The target was 7,8-dihydroneopterin aldolase from Bacillaceae.

Target sequence: MDKIHVKGMKFYGYHGLYPEENKLGQRYIVHLTIETDLSKAGKTDHMDNSIDYGRIYEVTKEIVEGRARKLVEALAEDIASQLFHAFPTINGINVEIEKPEAPIPGQFDAVGVEIYRENPL

Starting nanobody, numbered sequentially along the chain like the target: QVKLEESGGGLVQAGGSLRLSCAASGRKSRAYKNGWFRQTPGKERELVAAIFGNNGSTHYADSVKGRFTISRDNAKSTVYLQMNSLKPEDTAVYYCAASFYGIDPLYWGPGTQVTVSS

Folding the sequences together gives this model.
């Protein structure tokens, strides 16, 4: 399956269960892999047959910078759901969310979640 | 018992500078996150700047980007807010906040008044 990648989208959000996460916030890094057929766009050289990276970014931004969720799992589900709604031709979406500043003692690059969802239709 | 104490507030003319300090005492471990908030009468506190102890990254409200700098001296358990190019709109009570691993709740200082005259 052909793929569109939107990697390393950086946002500041207030999601989480801990008060410091809700008040001080933290960075969220989102990586998307979108499964969709790119053959028509590639053969016709016409944007109407593809999906605009800018629109993908703005949908994702609205969710991550919108209302606070308690769990990053819920954030990831909402991103996938809204992208399917906005772009019905998507076959599947991989959503990875990283939290480099998660409130965990120790040294790490990030913690986070990764989910895959198929278009429910 | 953790205590946070702000200092360095006061009256300054527009275009001027102030440096706020927030000293932490009563606990030996360093905060993993620090922030500065400000509040005007009738409004909720808003985040101004944050600094993360684990990687040193910083975040600023759009209204202060390029003018304010948060920094941290771990040896002194002190967090600073350098405020440059001050505007009358920056007039507020400024509060420091700290979070420590394994400790709930978020800790707050009593606040310091900053007044920027035209």
């Amino acid at each position: 399956m052909d793929k569109i990648h939107v990697k390393g989208m950086k946002f500041y959000g207030y999601h989480g269960l801990y008060p410091e996460e809700n008040k001080l916030g933290q960075r969220y890094i989102v990586h998307l892999t979108i499964e969709t057929d790119l053959s028509k766009a590639g053969k016709t050289d016409h944007m109407d047959n593809s999906i605009d990276y800018g629109r993908i970014y703005e949908v994702t931004k609205e969710i991550v910078e919108g209302r606070a969720r308690k769990l990053v799992e819920a954030l990831a589900e909402d991103i996938a759901s809204q992208l399917f709604h906005a772009f019905p031709t998507i076959n599947g979406i991989n959503v990875e969310i990283e939290k480099p500043e998660a409130p965990i003692p120790g040294q790490f690059d990030a913690v986070g979640v990764e989910i895959y969802r198929e278009n429910p239709l | 018992q953790v205590k946070l104490e702000e200092s360095g507030g006061g009256l300054v003319q527009a275009g001027g500078s102030l440096r706020l300090s927030c000293a932490a005492s009563g606990r030996k471990s360093r905060a993993y996150k620090n922030g500065w908030f400000r509040q005007t009468p009738g409004k909720e506190r808003e985040l101004v700047a944050a600094i993360f102890g684990n990687n040193g990254s910083t975040h600023y409200a759009d209204s202060v980007k390029g003018r304010f700098t948060i920094s941290r001296d771990n040896a002194k358990s002190t967090v600073y807010l350098q405020m440059n190019s001050l505007k009358p709109e920056d007039t507020a009570v400024y509060y420091c906040a700290a979070s420590f691993y394994g400790i709930d709740p978020l800790y707050w200082g009593p606040g310091t008044q900053v007044t920027v005259s035209s």

All structures and effects described here came from computational prediction, and real binding may differ.

The first mutant carried H59D, which was predicted to make binding much weaker than that of the starting design. The histidine, in the binder's CDR2, had rested against target Y12, and the mutant could not be placed on the target with confidence. A short, charged aspartate was probably a poor substitute for a ring beside that tyrosine. The starting design remained the running best.

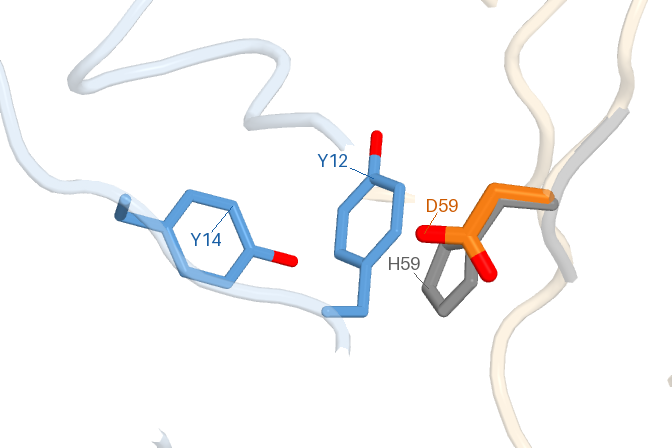
H59D laid onto the earlier design's pose near target Y12 and Y14, with the old side chain gray, the new one orange and target residues blue. Throughout, dashed lines are the polar contacts of just the one model drawn; some don't hold up in repeat predictions, and the text doesn't count them.

With A50S, F52M and N54Y applied together in CDR2, binding was presumably reduced, and the changes were dropped. Binder S50 gained a hydrogen bond to target Y12, but M52 kept only E101 from the phenylalanine's patch of target Y12, G25, Q26 and E101. Binder Y54 lost the asparagine's hydrogen bond to the target P100 backbone, while binder N55 and S57 let go of E101. New polar contacts, including a salt bridge from binder K33 to E101, apparently did not compensate.

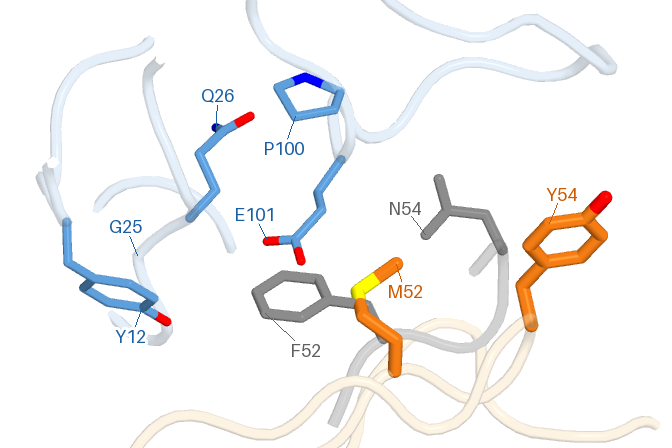
F52M and N54Y, with target Y12, G25, Q26, P100 and E101.

After K33Y, H59K and D104L, the binder was expected to hold the target far more loosely than the running best did. Binder K33, in CDR1, had lain against target L24 and H59 against target Y12, whereas D104, in CDR3, had no stable partner. No reliable pose emerged, so blame could not be assigned, although this was another setback involving the loss of H59.

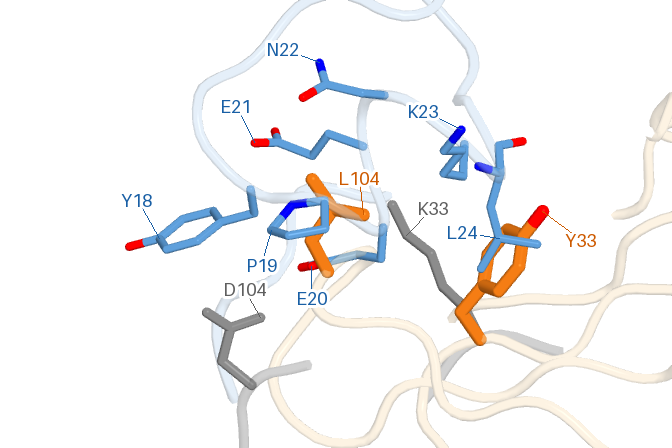
K33Y and D104L laid onto the earlier design's pose, beside target Y18 through L24.

The Y32G mutant looked like an improvement in the prediction and became the running best. This CDR1 tyrosine had leaned on target P103, and glycine made no lasting contact. The neighboring binder K33, however, gained a salt bridge to target E20, along with packing against target E101 and a hydrogen bond to its backbone. Removing the ring may have let the lysine settle among these acidic residues.

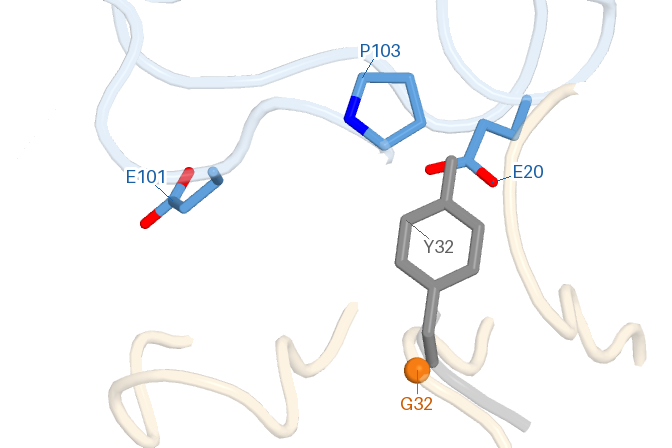
Y32G, with target E20, E101 and P103.

G35V, F52R and N54H left the predicted hold on the target much looser, and none was kept. Binder G35, in CDR1, had only grazed target L24, but F52 had covered the patch around target Y12, and N54 had bonded to the target P100 backbone. The mutant had no trustworthy pose. Crowding by valine or a charge in place of the phenyl ring could have contributed, but the effects could not be separated.

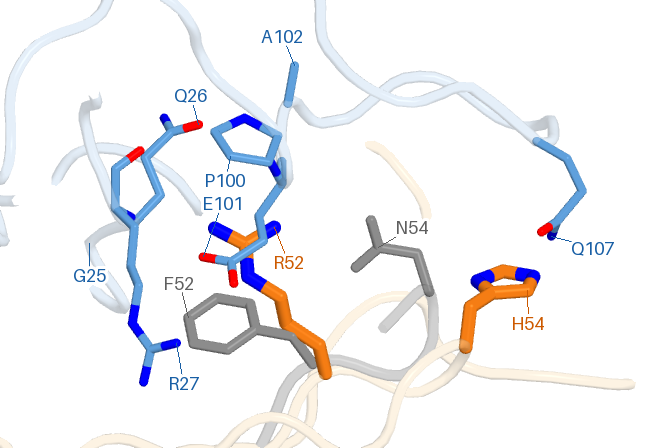
F52R and N54H laid onto the earlier design's pose, near target G25 to R27, P100 to A102 and Q107.

Judged against the running best, N54R, N55D and D104Y improved predicted binding, and all were carried forward. Binder R54 reached beyond target P100 to bond also with the backbone of A102, I104 and G106, and lay against F108. Arginine's long, donor-rich side chain suits such an exposed loop. Binder D55 traded its hydrogen bond with target E101 for a salt bridge to R27, although it stayed near E101's like charge. In CDR3, Y104 found target Y18 and P19, and binder G102 formed a backbone hydrogen bond with target P103. No change could be credited individually.

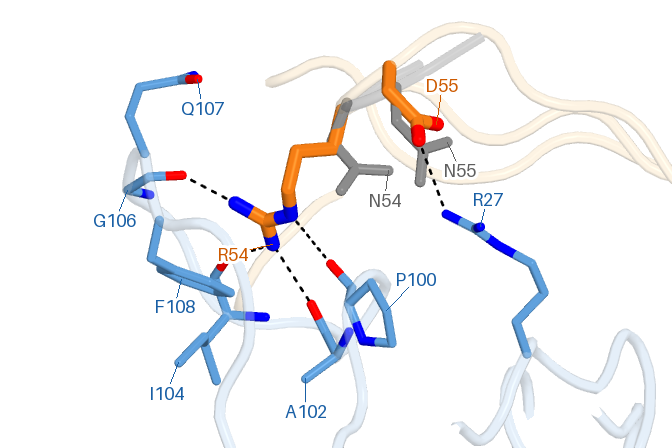
N54R and N55D, with target R27, P100, A102, I104 and G106 to F108.

On the next prediction, G32W alone made binding much weaker, so glycine stayed. The tryptophan merely brushed target E101 through I104. Meanwhile, binder G102 lost its backbone bond to target P103, and binder Y104 slipped off target P19. In this setting, the large ring seemed to disturb CDR3 without finding a seat of its own.

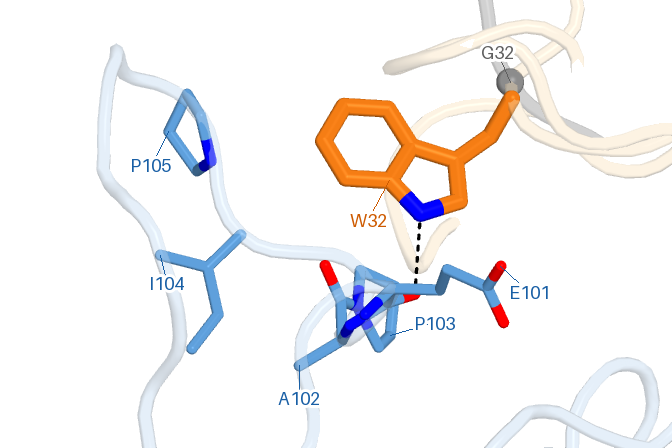
G32W beside target E101 through P105.

With D55R applied, binding was presumably reduced, and the aspartate was retained. Reversing this CDR2 charge exchanged the salt bridge to target R27 for one to target D109, plus packing and a backbone hydrogen bond there. Elsewhere, binder K33, Y101 and G102 lost contacts with target L24, I104 and P103, respectively. The attractive new pairing may have come at the expense of the wider fit.

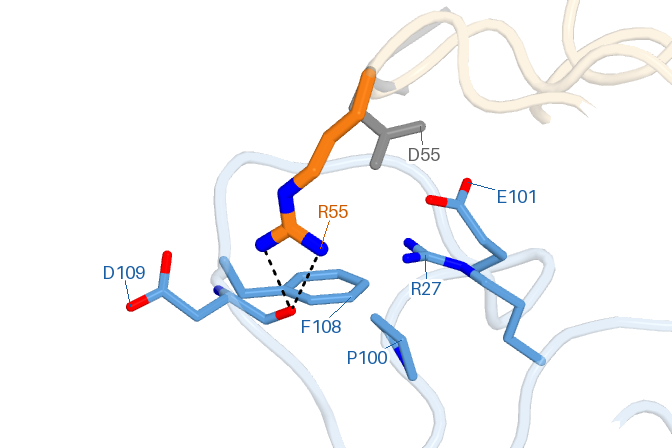
D55R, with target R27, P100, E101, F108 and D109.

After G32W, S57T and I103E, the binder was expected to hold on more loosely than the running best did, and the set was discarded. Binder W32 rested on target P103, and T57 swapped serine's hydrogen bond to target E101 for packing on R27. In CDR3, E103 only skimmed target Y18, as isoleucine had. Binder Y101 gained a bond to the target G106 backbone, but R54 lost its bonds to A102, I104 and G106, a possible source of the decline.

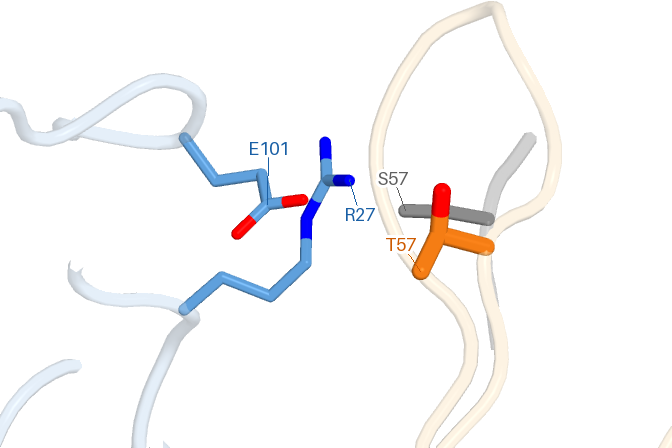
S57T, with target R27 and E101.

The mutant combining G32W, S99A and P105L looked like a step forward in the model and became the running best. This time binder W32 nestled among target E20, E21, L24, Q26 and P103 and bonded to the E101 backbone. Binder K33 left target E20, forming a salt bridge with E101 and hydrogen bonds to Y12 and the G25 backbone. In CDR3, A99 still touched target E20 without serine's hydrogen bond, while L105 barely reached it.

Because G32W alone had been unfavorable, the context evidently mattered. One or both CDR3 changes may have let the tryptophan seat itself, even though neither added much direct contact.

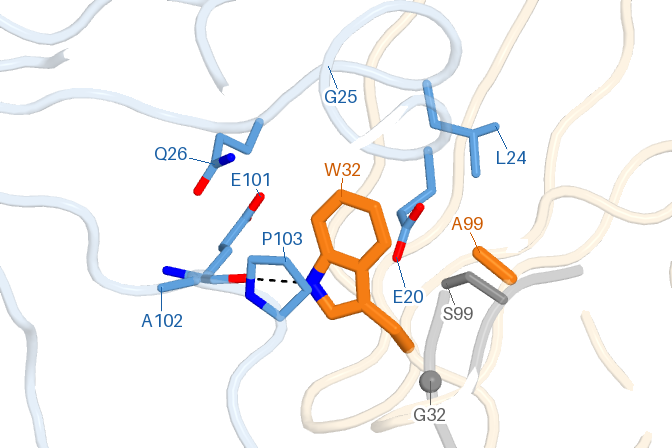
G32W and S99A, with target E20, L24 to Q26 and E101 to P103.

K33S, F52L and Y101V left the modelled hold far looser than that of the running best. Binder S33 was too short to maintain the lysine's polar network and scarcely touched target L24. Binder L52 kept target E101 and added Y12, but V101, in CDR3, lost target P103 while retaining I104 and P105. Binder W32 also came away from target E20, E21 and L24, suggesting that its seat depended on the surrounding side chains.

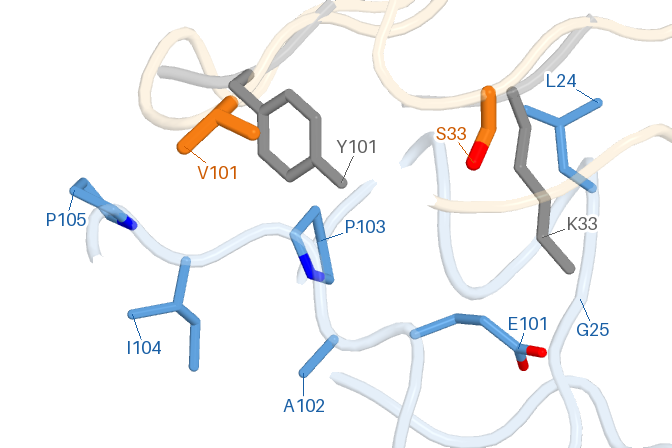
K33S and Y101V, with target L24, G25 and E101 through P105.

Against the same running best, A50L, F52K and Y101I diminished predicted binding. Binder L50 packed on target L24, and K52 formed a salt bridge with target E101 but approached the positive R27. Binder I101 kept target P103 and P105 while losing I104. Despite some new CDR3 contacts, framework L47 lost target Y14 and L24, and binder H59 lost Y12. The bulkier residue at 50 may have displaced that side of the interface, though it was never tested alone.

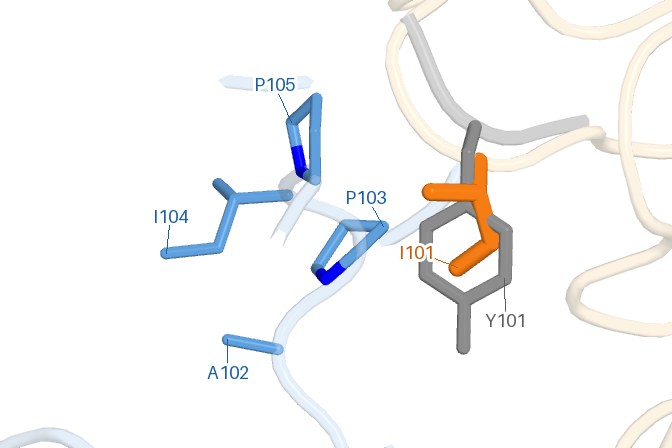
Y101I against target A102 through P105.

By prediction, R54M made binding about the same, and the arginine stayed. In the running best, binder R54 now retained only a hydrogen bond to the target F108 backbone. Methionine gave that up and lightly touched target G106. The arginine therefore seemed to contribute little by this stage, however well connected it had once been.

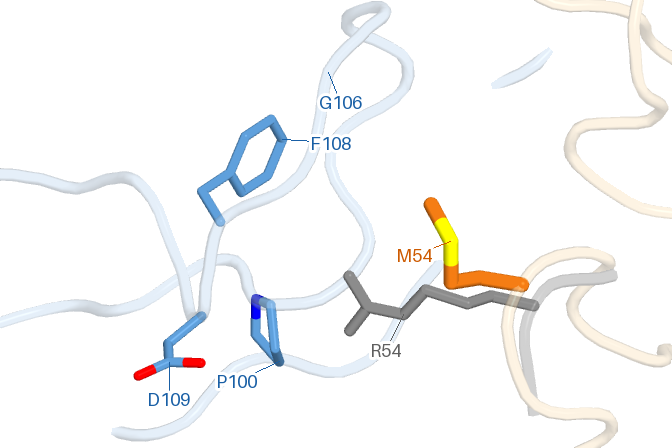
R54M, with target P100, G106, F108 and D109.

With S57P applied, binding was presumably much reduced. Serine and proline both made only glancing contact with target R27 and E101, so local contacts did not explain the drop. Proline restricts the backbone and may have reshaped CDR2. Binder F52 regained target Y12 and Q26, while W32 shifted toward target A102 and away from E21, L24 and Q26.

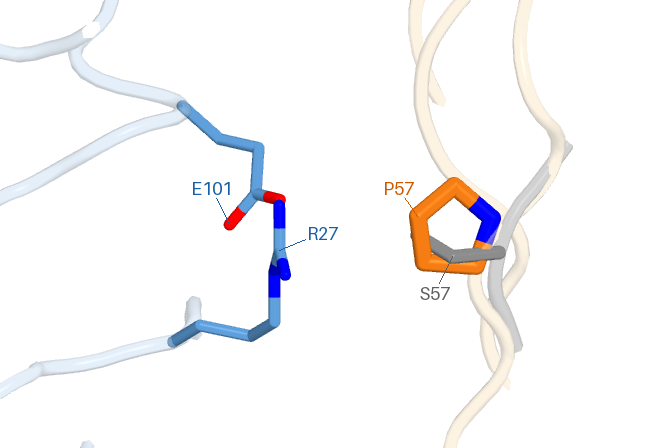
S57P, with target R27 and E101.

After K33R, Y101H and L105Y, the binder was expected to grip far more loosely than the running best did. Binder R33 kept hydrogen bonds to target Y12 and G25 but, despite its positive charge, lacked the salt bridge to E101. Binder H101 covered only P103 of the target's P103 to P105 stretch, and Y105, like leucine, hardly met target E20. Once again, binder W32 lost target E21, L24 and Q26.

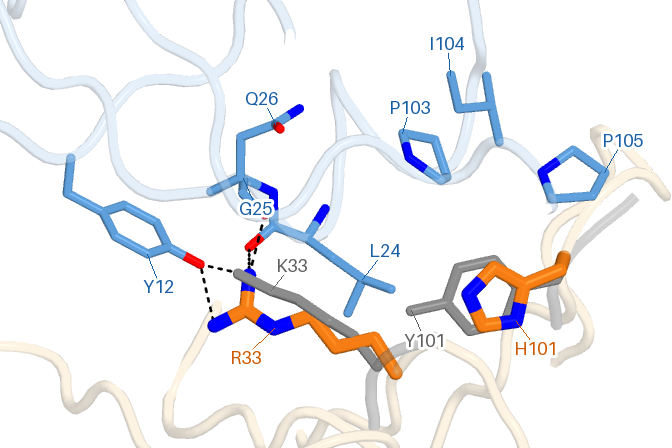
K33R and Y101H, with target Y12, L24 to Q26 and P103 to P105.

The W32Y, S57G and Y104H mutant looked like a large step backward in the model. Binder Y32 touched only target P103, abandoning the rest of the tryptophan's site, and K33 lost its links to target Y12 and E101. Binder G57 just grazed target R27, while H104 kept target Y18 and added a hydrogen bond to E20. The smaller ring at 32 was a plausible cause, but the accompanying changes left that uncertain.

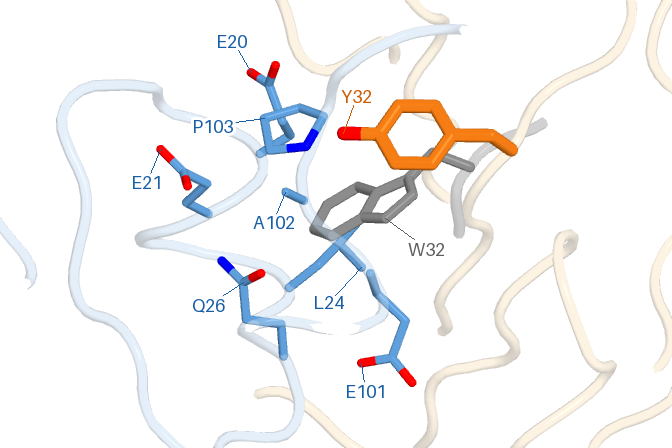
W32Y, with target E20, E21, L24, Q26 and E101 to P103.

Y104W left the predicted hold essentially as it was, and tyrosine was kept. Either ring at this CDR3 position lay against target Y18. The larger one found no additional partner, suggesting that tyrosine already supplied the useful aromatic surface.

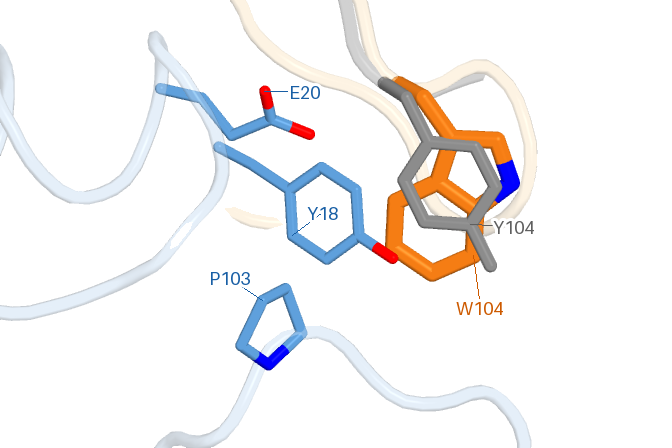
Y104W, with target Y18, E20 and P103.

Judged against the running best, S57R brought no clear change in predicted binding and was not adopted. Where serine had scarcely touched the target, arginine packed against target R27, bringing like charges together. Packing and repulsion may have offset each other, or this CDR2 side chain may simply have mattered little.

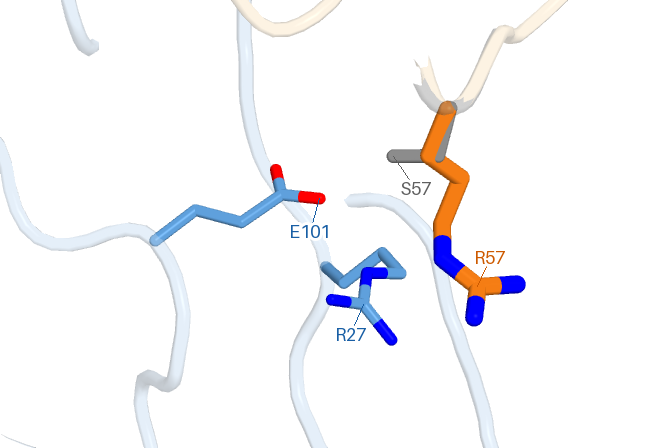
S57R, with target R27 and E101.

R30E, K33S and D55Y together were predicted to make binding weaker. Binder position 30, in CDR1, had no lasting target contact with either charge. Binder S33 again forfeited the lysine's bonds to target Y12, G25 and E101. Binder Y55 gave up the R27 salt bridge to rest on target P100 and bond to the F108 backbone. Extra packing by binder L47 and F52 apparently did not replace the lost polar contacts.

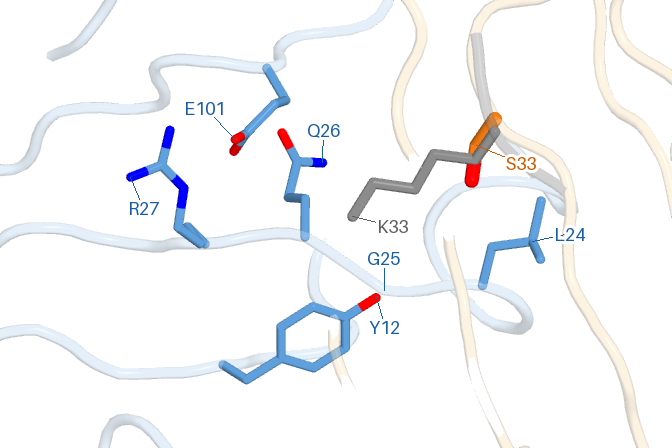
K33S, with target Y12, L24 to R27 and E101.

The best design overall was thus the one obtained by adding G32W, S99A and P105L. It differed from the start by Y32W, N54R, N55D, S99A, D104Y and P105L, and it had a confidently modelled interface and far better predicted binding.

Final sequence: QVKLEESGGGLVQAGGSLRLSCAASGRKSRAWKNGWFRQTPGKERELVAAIFGRDGSTHYADSVKGRFTISRDNAKSTVYLQMNSLKPEDTAVYYCAAAFYGIYLLYWGPGTQVTVSS

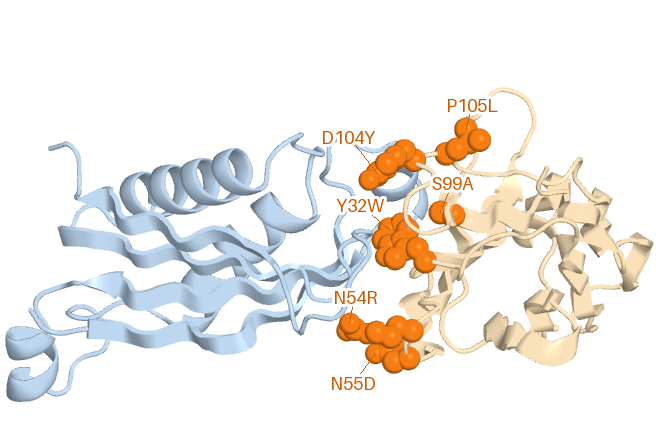
The whole final complex, with the target pale blue, the binder pale orange and side chains that differ from the start as orange spheres.

For this target, the predictions favored a tryptophan at binder position 32, seated among target E20, E21, L24, Q26 and P103, but only alongside the CDR3 changes S99A and P105L. Next to it they favored a lysine at 33, linking target Y12, G25 and E101. Every mutant that replaced this lysine fared worse, although all carried other changes too.

Around that center, the favored design used rings and nonpolar side chains. Binder Y101 spanned target P103 to P105, H59 met target Y12, F52 lay on target E101, and tyrosine or tryptophan at 104 covered target Y18. Binder F37, L47 and L106, never varied, surrounded target L24. Aspartate at 55, paired with target R27, was preferred to arginine, whereas position 54 tolerated methionine and 57 tolerated arginine.

The predictions argued against aspartate at 59 and proline at 57 and, less directly, against smaller side chains at 33 and 101. Above all, they disfavored changes that won a local contact while loosening the surrounding fit, particularly the seating of binder W32 and K33.